# A nanobody against the Bdellovibrionales ribonuclease P protein

Target, the ribonuclease P protein component: MNKTKQNKTEQNKLVTLNLKEDFSNLKKNGNTFRPVSWALFNYKKNIYTYSRFAWTIPSYLATAVIRNRLKRWCRTIAKEHKDLNNNDINIVFLRQKKDFYKNLNYETFSSGLKKALQNIQK

Starting nanobody: QVQLVESGGGLVQPGGSLRLSCAASGFTLSKYFMSWVRQAPGEGFEWVSSIDEDGDIWDGDSAKGRFTTSRDDAKNTLYLQMSNLQPEDTGVYYCATEDYYLGPWGFGSWGQGTQVTVSS

The site on the target includes a helical face (Lys20, Phe23, Ser24, Lys27), a stretch of sheet (Leu40, Asn42, Thr56, Asn90, Val92), and Tyr60 and Arg95 alongside. The nanobody's CDR3 runs across all of these, while its Phe33, Glu53 and Trp58 join in at Arg95. Numbering is sequential along each chain and follows no antibody scheme.

All structures and binding outcomes here are computed, and none has been measured. Each step modifies the running best, and every replacement is in the nanobody.

## CDR3 and its surroundings

Step 1 combines Phe33→Ile, Tyr100→Asp and Gly106→Leu, and comes out far behind the starting design in the prediction. Phe33 rested against the target's Tyr60 and Arg95, Tyr100 covered Val92 and Leu94, and Gly106 only grazed the surface. The variant cannot be placed reliably. Losing two aromatic rings is a plausible cause, but the three effects cannot be separated.

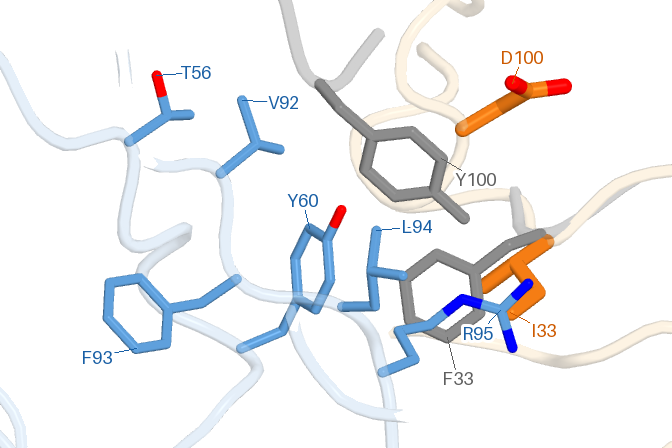
Tyr100→Asp and Phe33→Ile overlaid on the earlier pose, with old side chains in gray, new ones in orange, and target residues including Tyr60, Val92 and Arg95 in blue. Dashes in these pictures mark polar contacts in a single prediction; the text goes by what most predictions agree on, which may be fewer bonds.

Step 2 makes Tyr100→Ile, Trp105→Phe and Phe107→Trp, and predicted affinity increases. Ile100 keeps the target's Val92 but lets go of Leu94, Phe105 adds Leu19 to its contacts with Lys20 and Phe23, and Trp107 stays against Tyr60. The nanobody's Tyr101 also gains a backbone hydrogen bond to Asn90. The loop may simply sit better as a whole, and all three replacements carry forward.

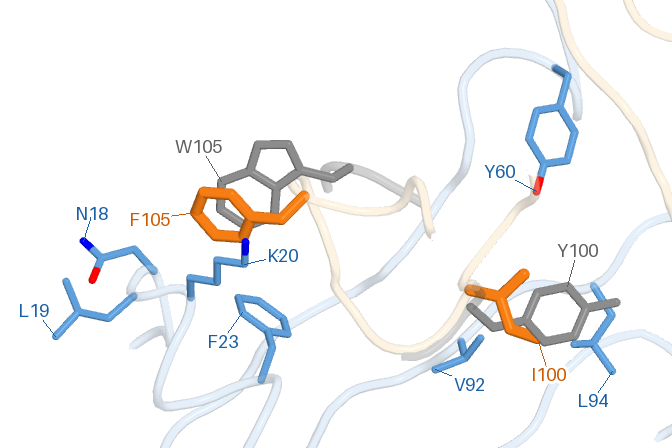
Tyr100→Ile and Trp105→Phe with the target's Leu19, Lys20, Phe23, Val92 and Leu94.

With Leu102→Met and Phe105→Trp, step 3 is predicted to bind better. Leu102 only brushed the target's Phe23 and Ser24, whereas the longer, flexible Met102 lies against both and reaches Lys20. Trp105 touches the same residues as Phe105. Fuller coverage of the helix probably helps, though neither replacement is tested alone. This becomes the running best.

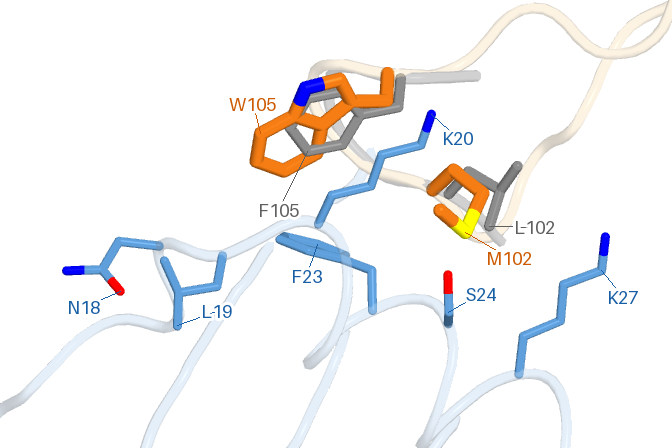
Leu102→Met and Phe105→Trp beside the target's Leu19, Lys20, Phe23 and Ser24.

## Phe33 and the Tyr60–Arg95 patch

Step 4 pairs Phe33→Tyr with Gly103→Ile and is predicted to bind far more weakly. It adds a hydroxyl to the ring facing the target's Tyr60 and Arg95, and a branched side chain where glycine's backbone hydrogen-bonded to Thr56. Either could crowd the interface, but no dependable complex emerges to show which.

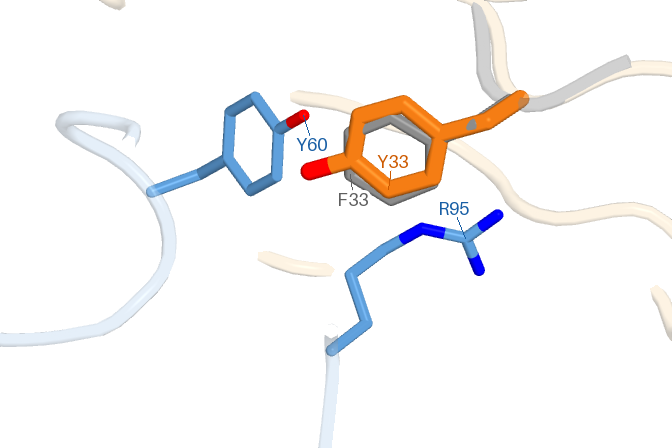
Phe33→Tyr overlaid on the earlier pose, near the target's Tyr60 and Arg95.

Step 5 tries Phe33→Leu alone, and predicted affinity decreases sharply. The binding arrangement becomes uncertain even though leucine is also hydrophobic. This suggests that the target's Tyr60 and Arg95 need a flat ring, which can lie against both another aromatic and a guanidinium group.

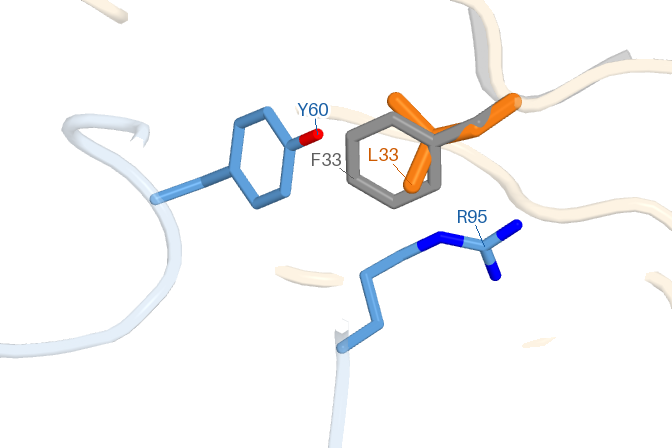
Phe33→Leu with the target's Tyr60 and Arg95.

## CDR3 along the helix and sheet

Asp99→Glu and Trp105→Val put step 6 far behind in the prediction. Glu99 preserves the salt bridge to the target's Lys27, but the small Val105 makes no lasting contact where tryptophan covered Leu19, Lys20 and Phe23. The nanobody's Met102 also loses Phe23, and its Tyr101 gains Leu40 but drops the bond to Asn90. The missing ring is the likelier cause, although it is not isolated.

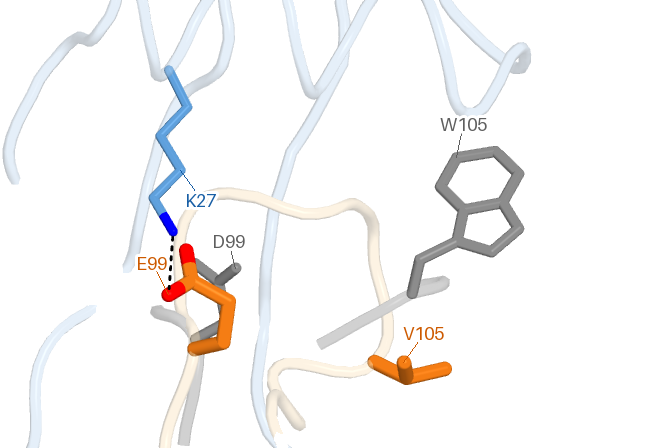
Asp99→Glu and Trp105→Val with the target's Lys27, the old binder overlaid on the new pose.

In step 7, Ile100→Glu alone is predicted to bind much worse. Isoleucine sat against the target's Val92, while glutamate finds no stable partner, and a new contact between the nanobody's Tyr101 and Leu40 does not compensate. A carboxylate is costly to strip of water and probably gains nothing from this nonpolar spot.

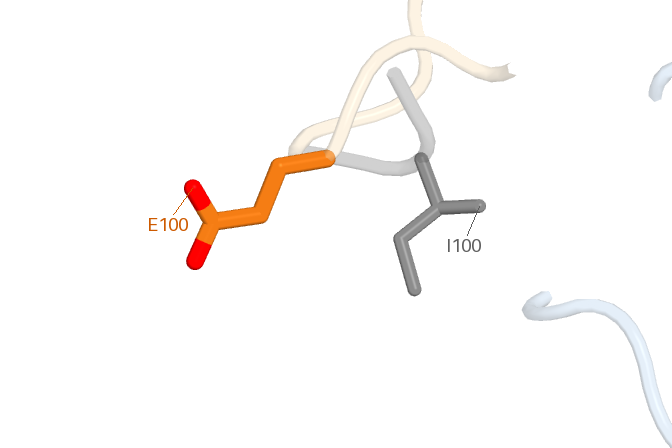
Ile100→Glu, with the old binder overlaid on the new pose.

Step 8, Gly103→Ser, is predicted to bind more weakly. Serine touches the target's Phe23, but the backbone hydrogen bond to Thr56 disappears. Nearby in the loop, Met102 leaves Ser24 and Trp105 leaves Phe23. Even a small side chain seems to disturb this turn.

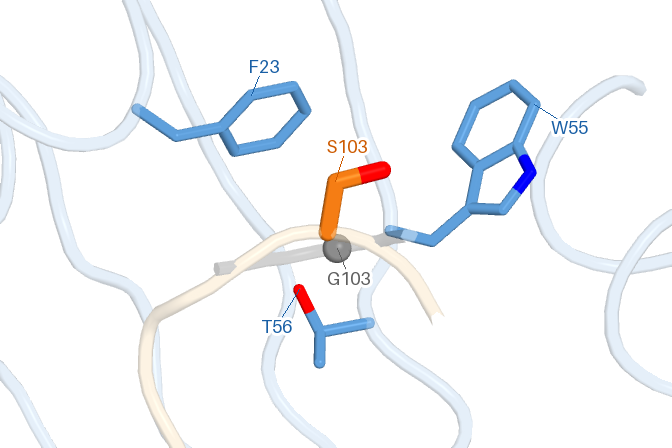
Gly103→Ser among the target's Phe23, Trp55 and Thr56.

For step 9, which combines Met102→Leu, Gly103→Ala and Trp105→Phe, predicted affinity decreases greatly. Ala103 touches the target's Phe23 and Thr56 without glycine's hydrogen bond. Leu102 retains only Phe23, while Pro104 and Phe105 come off the helix. The variant differs from the step 2 design only by Ala103, so the added methyl group is probably what displaces the loop.

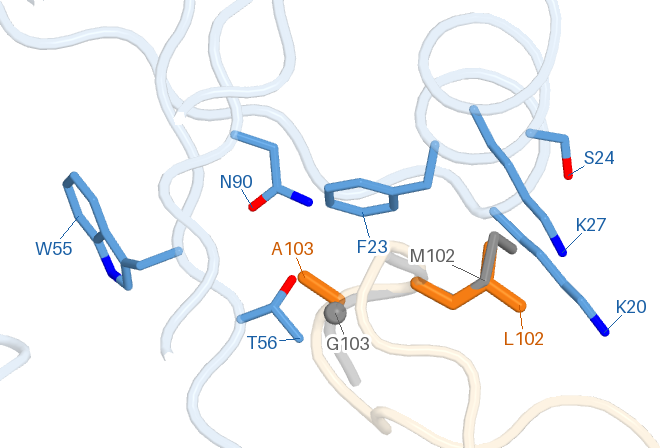
Met102→Leu and Gly103→Ala with the target's Lys20, Phe23, Ser24 and Thr56.

Step 10 brings together Phe33→Ile and Trp105→Asn and is predicted to bind far worse. One ring is removed from the target's Tyr60 and Arg95, and another gives way to a small polar amide at Leu19, Lys20 and Phe23. The model cannot settle on a complex, and either loss might be enough.

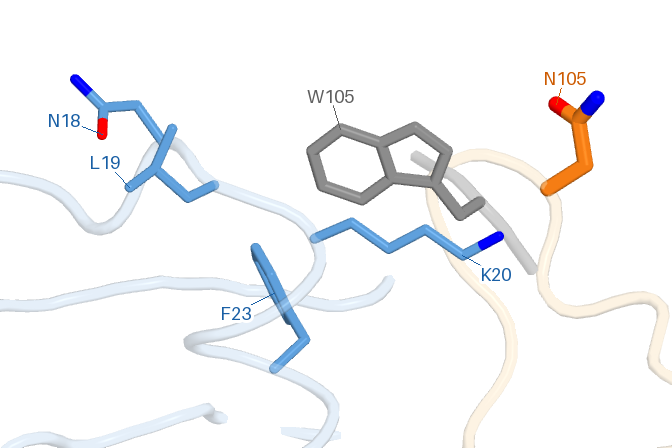
Trp105→Asn overlaid on the earlier pose, beside the target's Leu19, Lys20 and Phe23.

Gly103→Ile on its own, in step 11, comes out behind in the prediction. Isoleucine only skims the target's Thr56, the backbone bond is gone, and the nanobody's Met102 loses Phe23 and Ser24. As with serine and alanine, the turn appears to have no room for a side chain. The setback is milder than in step 4, which suggests that Tyr33 contributed there.

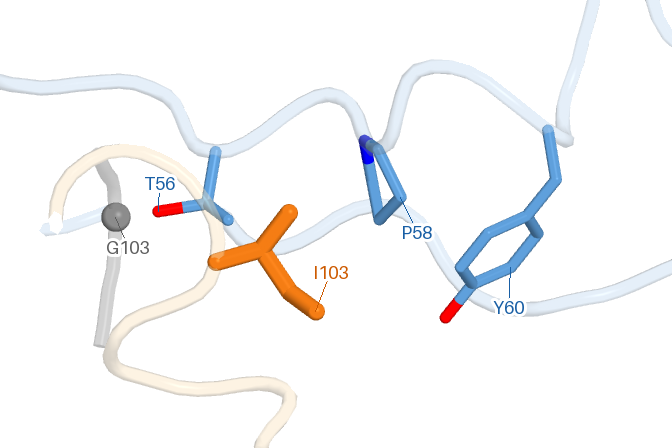
Gly103→Ile near the target's Thr56, Pro58 and Tyr60, with the old binder overlaid on the new pose.

## Across the CDRs

Step 12 makes Trp58→Leu, Glu98→Ser and Tyr101→Asp, and is predicted to bind much more weakly. Trp58 lay against the target's Arg95, and Glu98 formed a salt bridge with that arginine and a hydrogen bond to Tyr60. Tyr101 spanned Lys27, Asn42 and Val92, with a backbone bond to Asn90. With so much changed and no trustworthy pose, the individual costs are unknown.

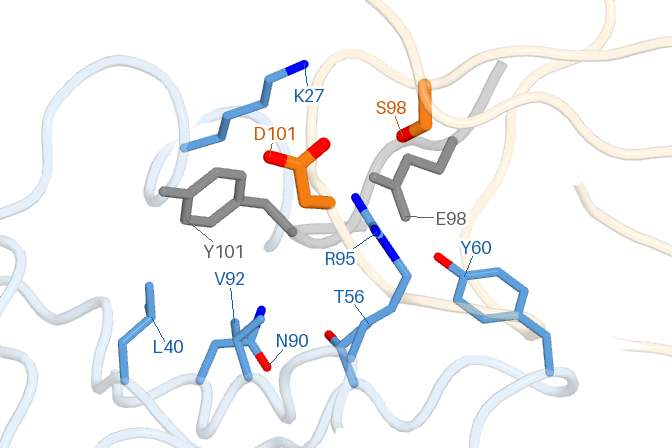
Glu98→Ser and Tyr101→Asp overlaid on the earlier pose, with the target's Lys27, Tyr60, Val92 and Arg95.

Phe33→Leu, Ile100→Val and Pro104→Ala leave step 13 far behind in the prediction. Valine shortens the side chain facing the target's Val92, and alanine removes the rigid ring that touched Phe23. The placement is again uncertain, but Leu33 had that effect alone, so little can be learned about the other two.

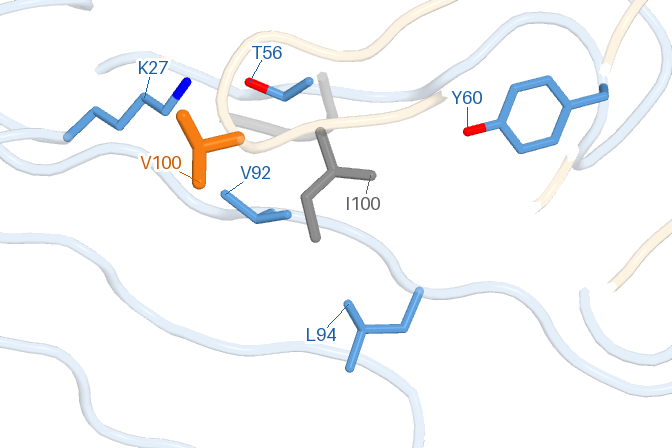
Ile100→Val overlaid on the earlier pose, near the target's Thr56, Val92 and Leu94.

In step 14, Phe33→Gln with Trp105→Asp, predicted affinity decreases steeply. Polar groups replace the rings at both the target's Tyr60–Arg95 patch and its Phe23 helix, and no convincing complex forms. Aspartate could in principle pair with Lys20, but nothing here indicates that it does.

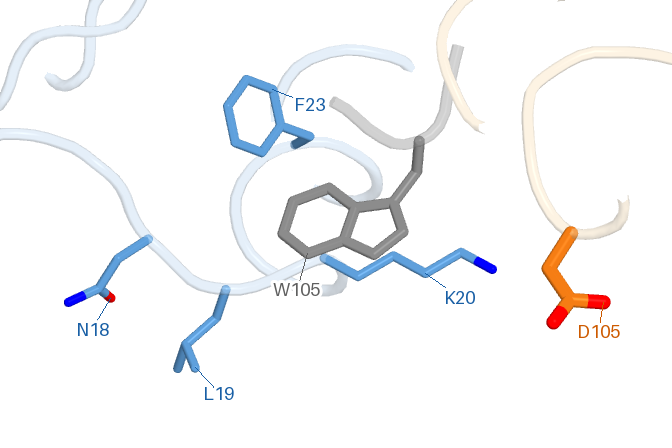
Trp105→Asp overlaid on the earlier pose, with the target's Leu19, Lys20 and Phe23.

## Around Tyr60 and Arg95

Step 15 makes the single replacement Gly106→Tyr and is predicted to bind far more tightly. Glycine had no persistent contact, whereas tyrosine lies against the target's Pro58 and Tyr60 and hydrogen-bonds to Ser59, including its backbone. Elsewhere in CDR3, Ile100 gains a backbone bond to Thr56 and Tyr101 reaches Leu40. The polar-tipped ring seems to fill unused space and steady the loop. The leucine tried here in step 1 came with other replacements, so it offers no fair comparison. Tyr106 joins the running best.

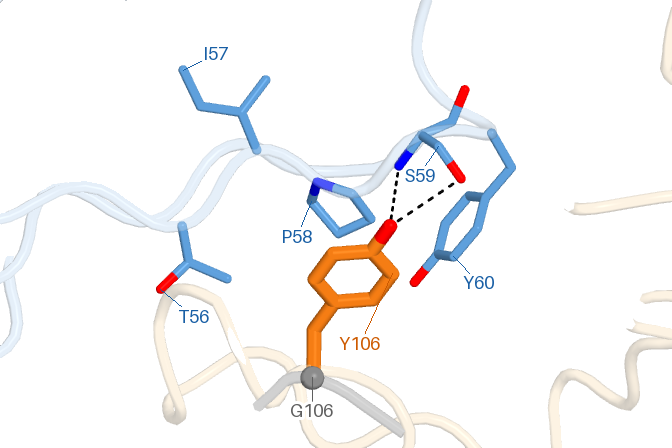
Gly106→Tyr with the target's Pro58, Ser59 and Tyr60.

Step 16 combines Phe33→Met and Trp58→Phe, and is predicted to bind much worse. Both original rings flanked the target's Arg95, and Phe33 also met Tyr60. Even with Tyr106 present, the variant has no well-defined pose. This fits a need for phenylalanine at position 33, though the smaller ring at 58 may share the blame.

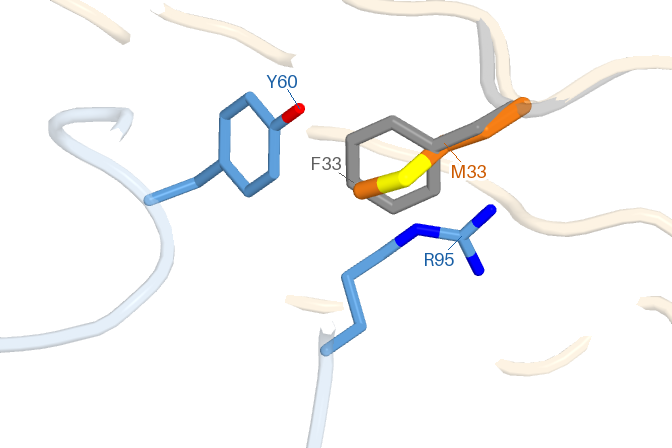
Phe33→Met overlaid on the earlier pose, beside the target's Tyr60 and Arg95.

## The resulting interface

The best design overall comes from step 15 and carries Tyr100→Ile, Leu102→Met, Gly106→Tyr and Phe107→Trp. It is predicted to bind far better than the starting nanobody, and its interface is modelled with confidence.

Final nanobody: QVQLVESGGGLVQPGGSLRLSCAASGFTLSKYFMSWVRQAPGEGFEWVSSIDEDGDIWDGDSAKGRFTTSRDDAKNTLYLQMSNLQPEDTGVYYCATEDIYMGPWYWGSWGQGTQVTVSS

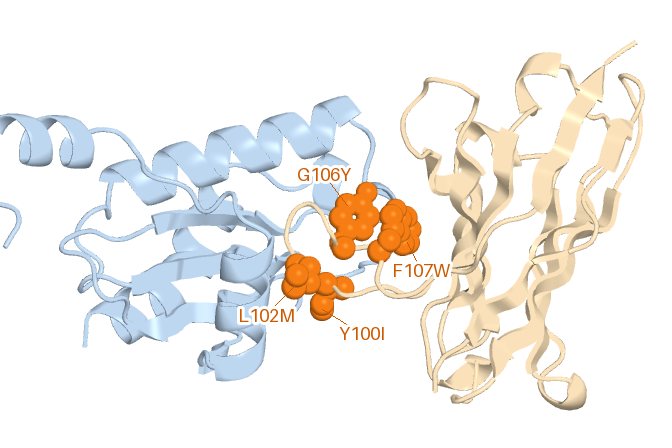
The whole final complex, with the target in pale blue, the nanobody in pale orange, and side chains that differ from the start as orange spheres.

## What this target wants from a binder

Around the target's Tyr60 and Arg95, the predictions favor aromatic rings supported by acidic side chains. The clearest cases are the nanobody's Phe33, which even leucine cannot replace, and Tyr106, which adds hydrogen bonds to Ser59. Trp47, Glu53, Trp58, Glu98 and Trp107 complete this patch, though none is tested alone.

On the target's Phe23 helix, the predictions favor broad nonpolar coverage from Met102, Pro104 and a large aromatic at 105, with an acid at 99 facing Lys27. Along the sheet, they favor a hydrophobic residue at 100 against Val92, next to Tyr101, and glycine at 103 to preserve the backbone bond to Thr56.

The replacements they argue against are giving up Phe33, putting an acid at 100, adding a side chain at 103 and, less directly, placing a small or polar residue at 105.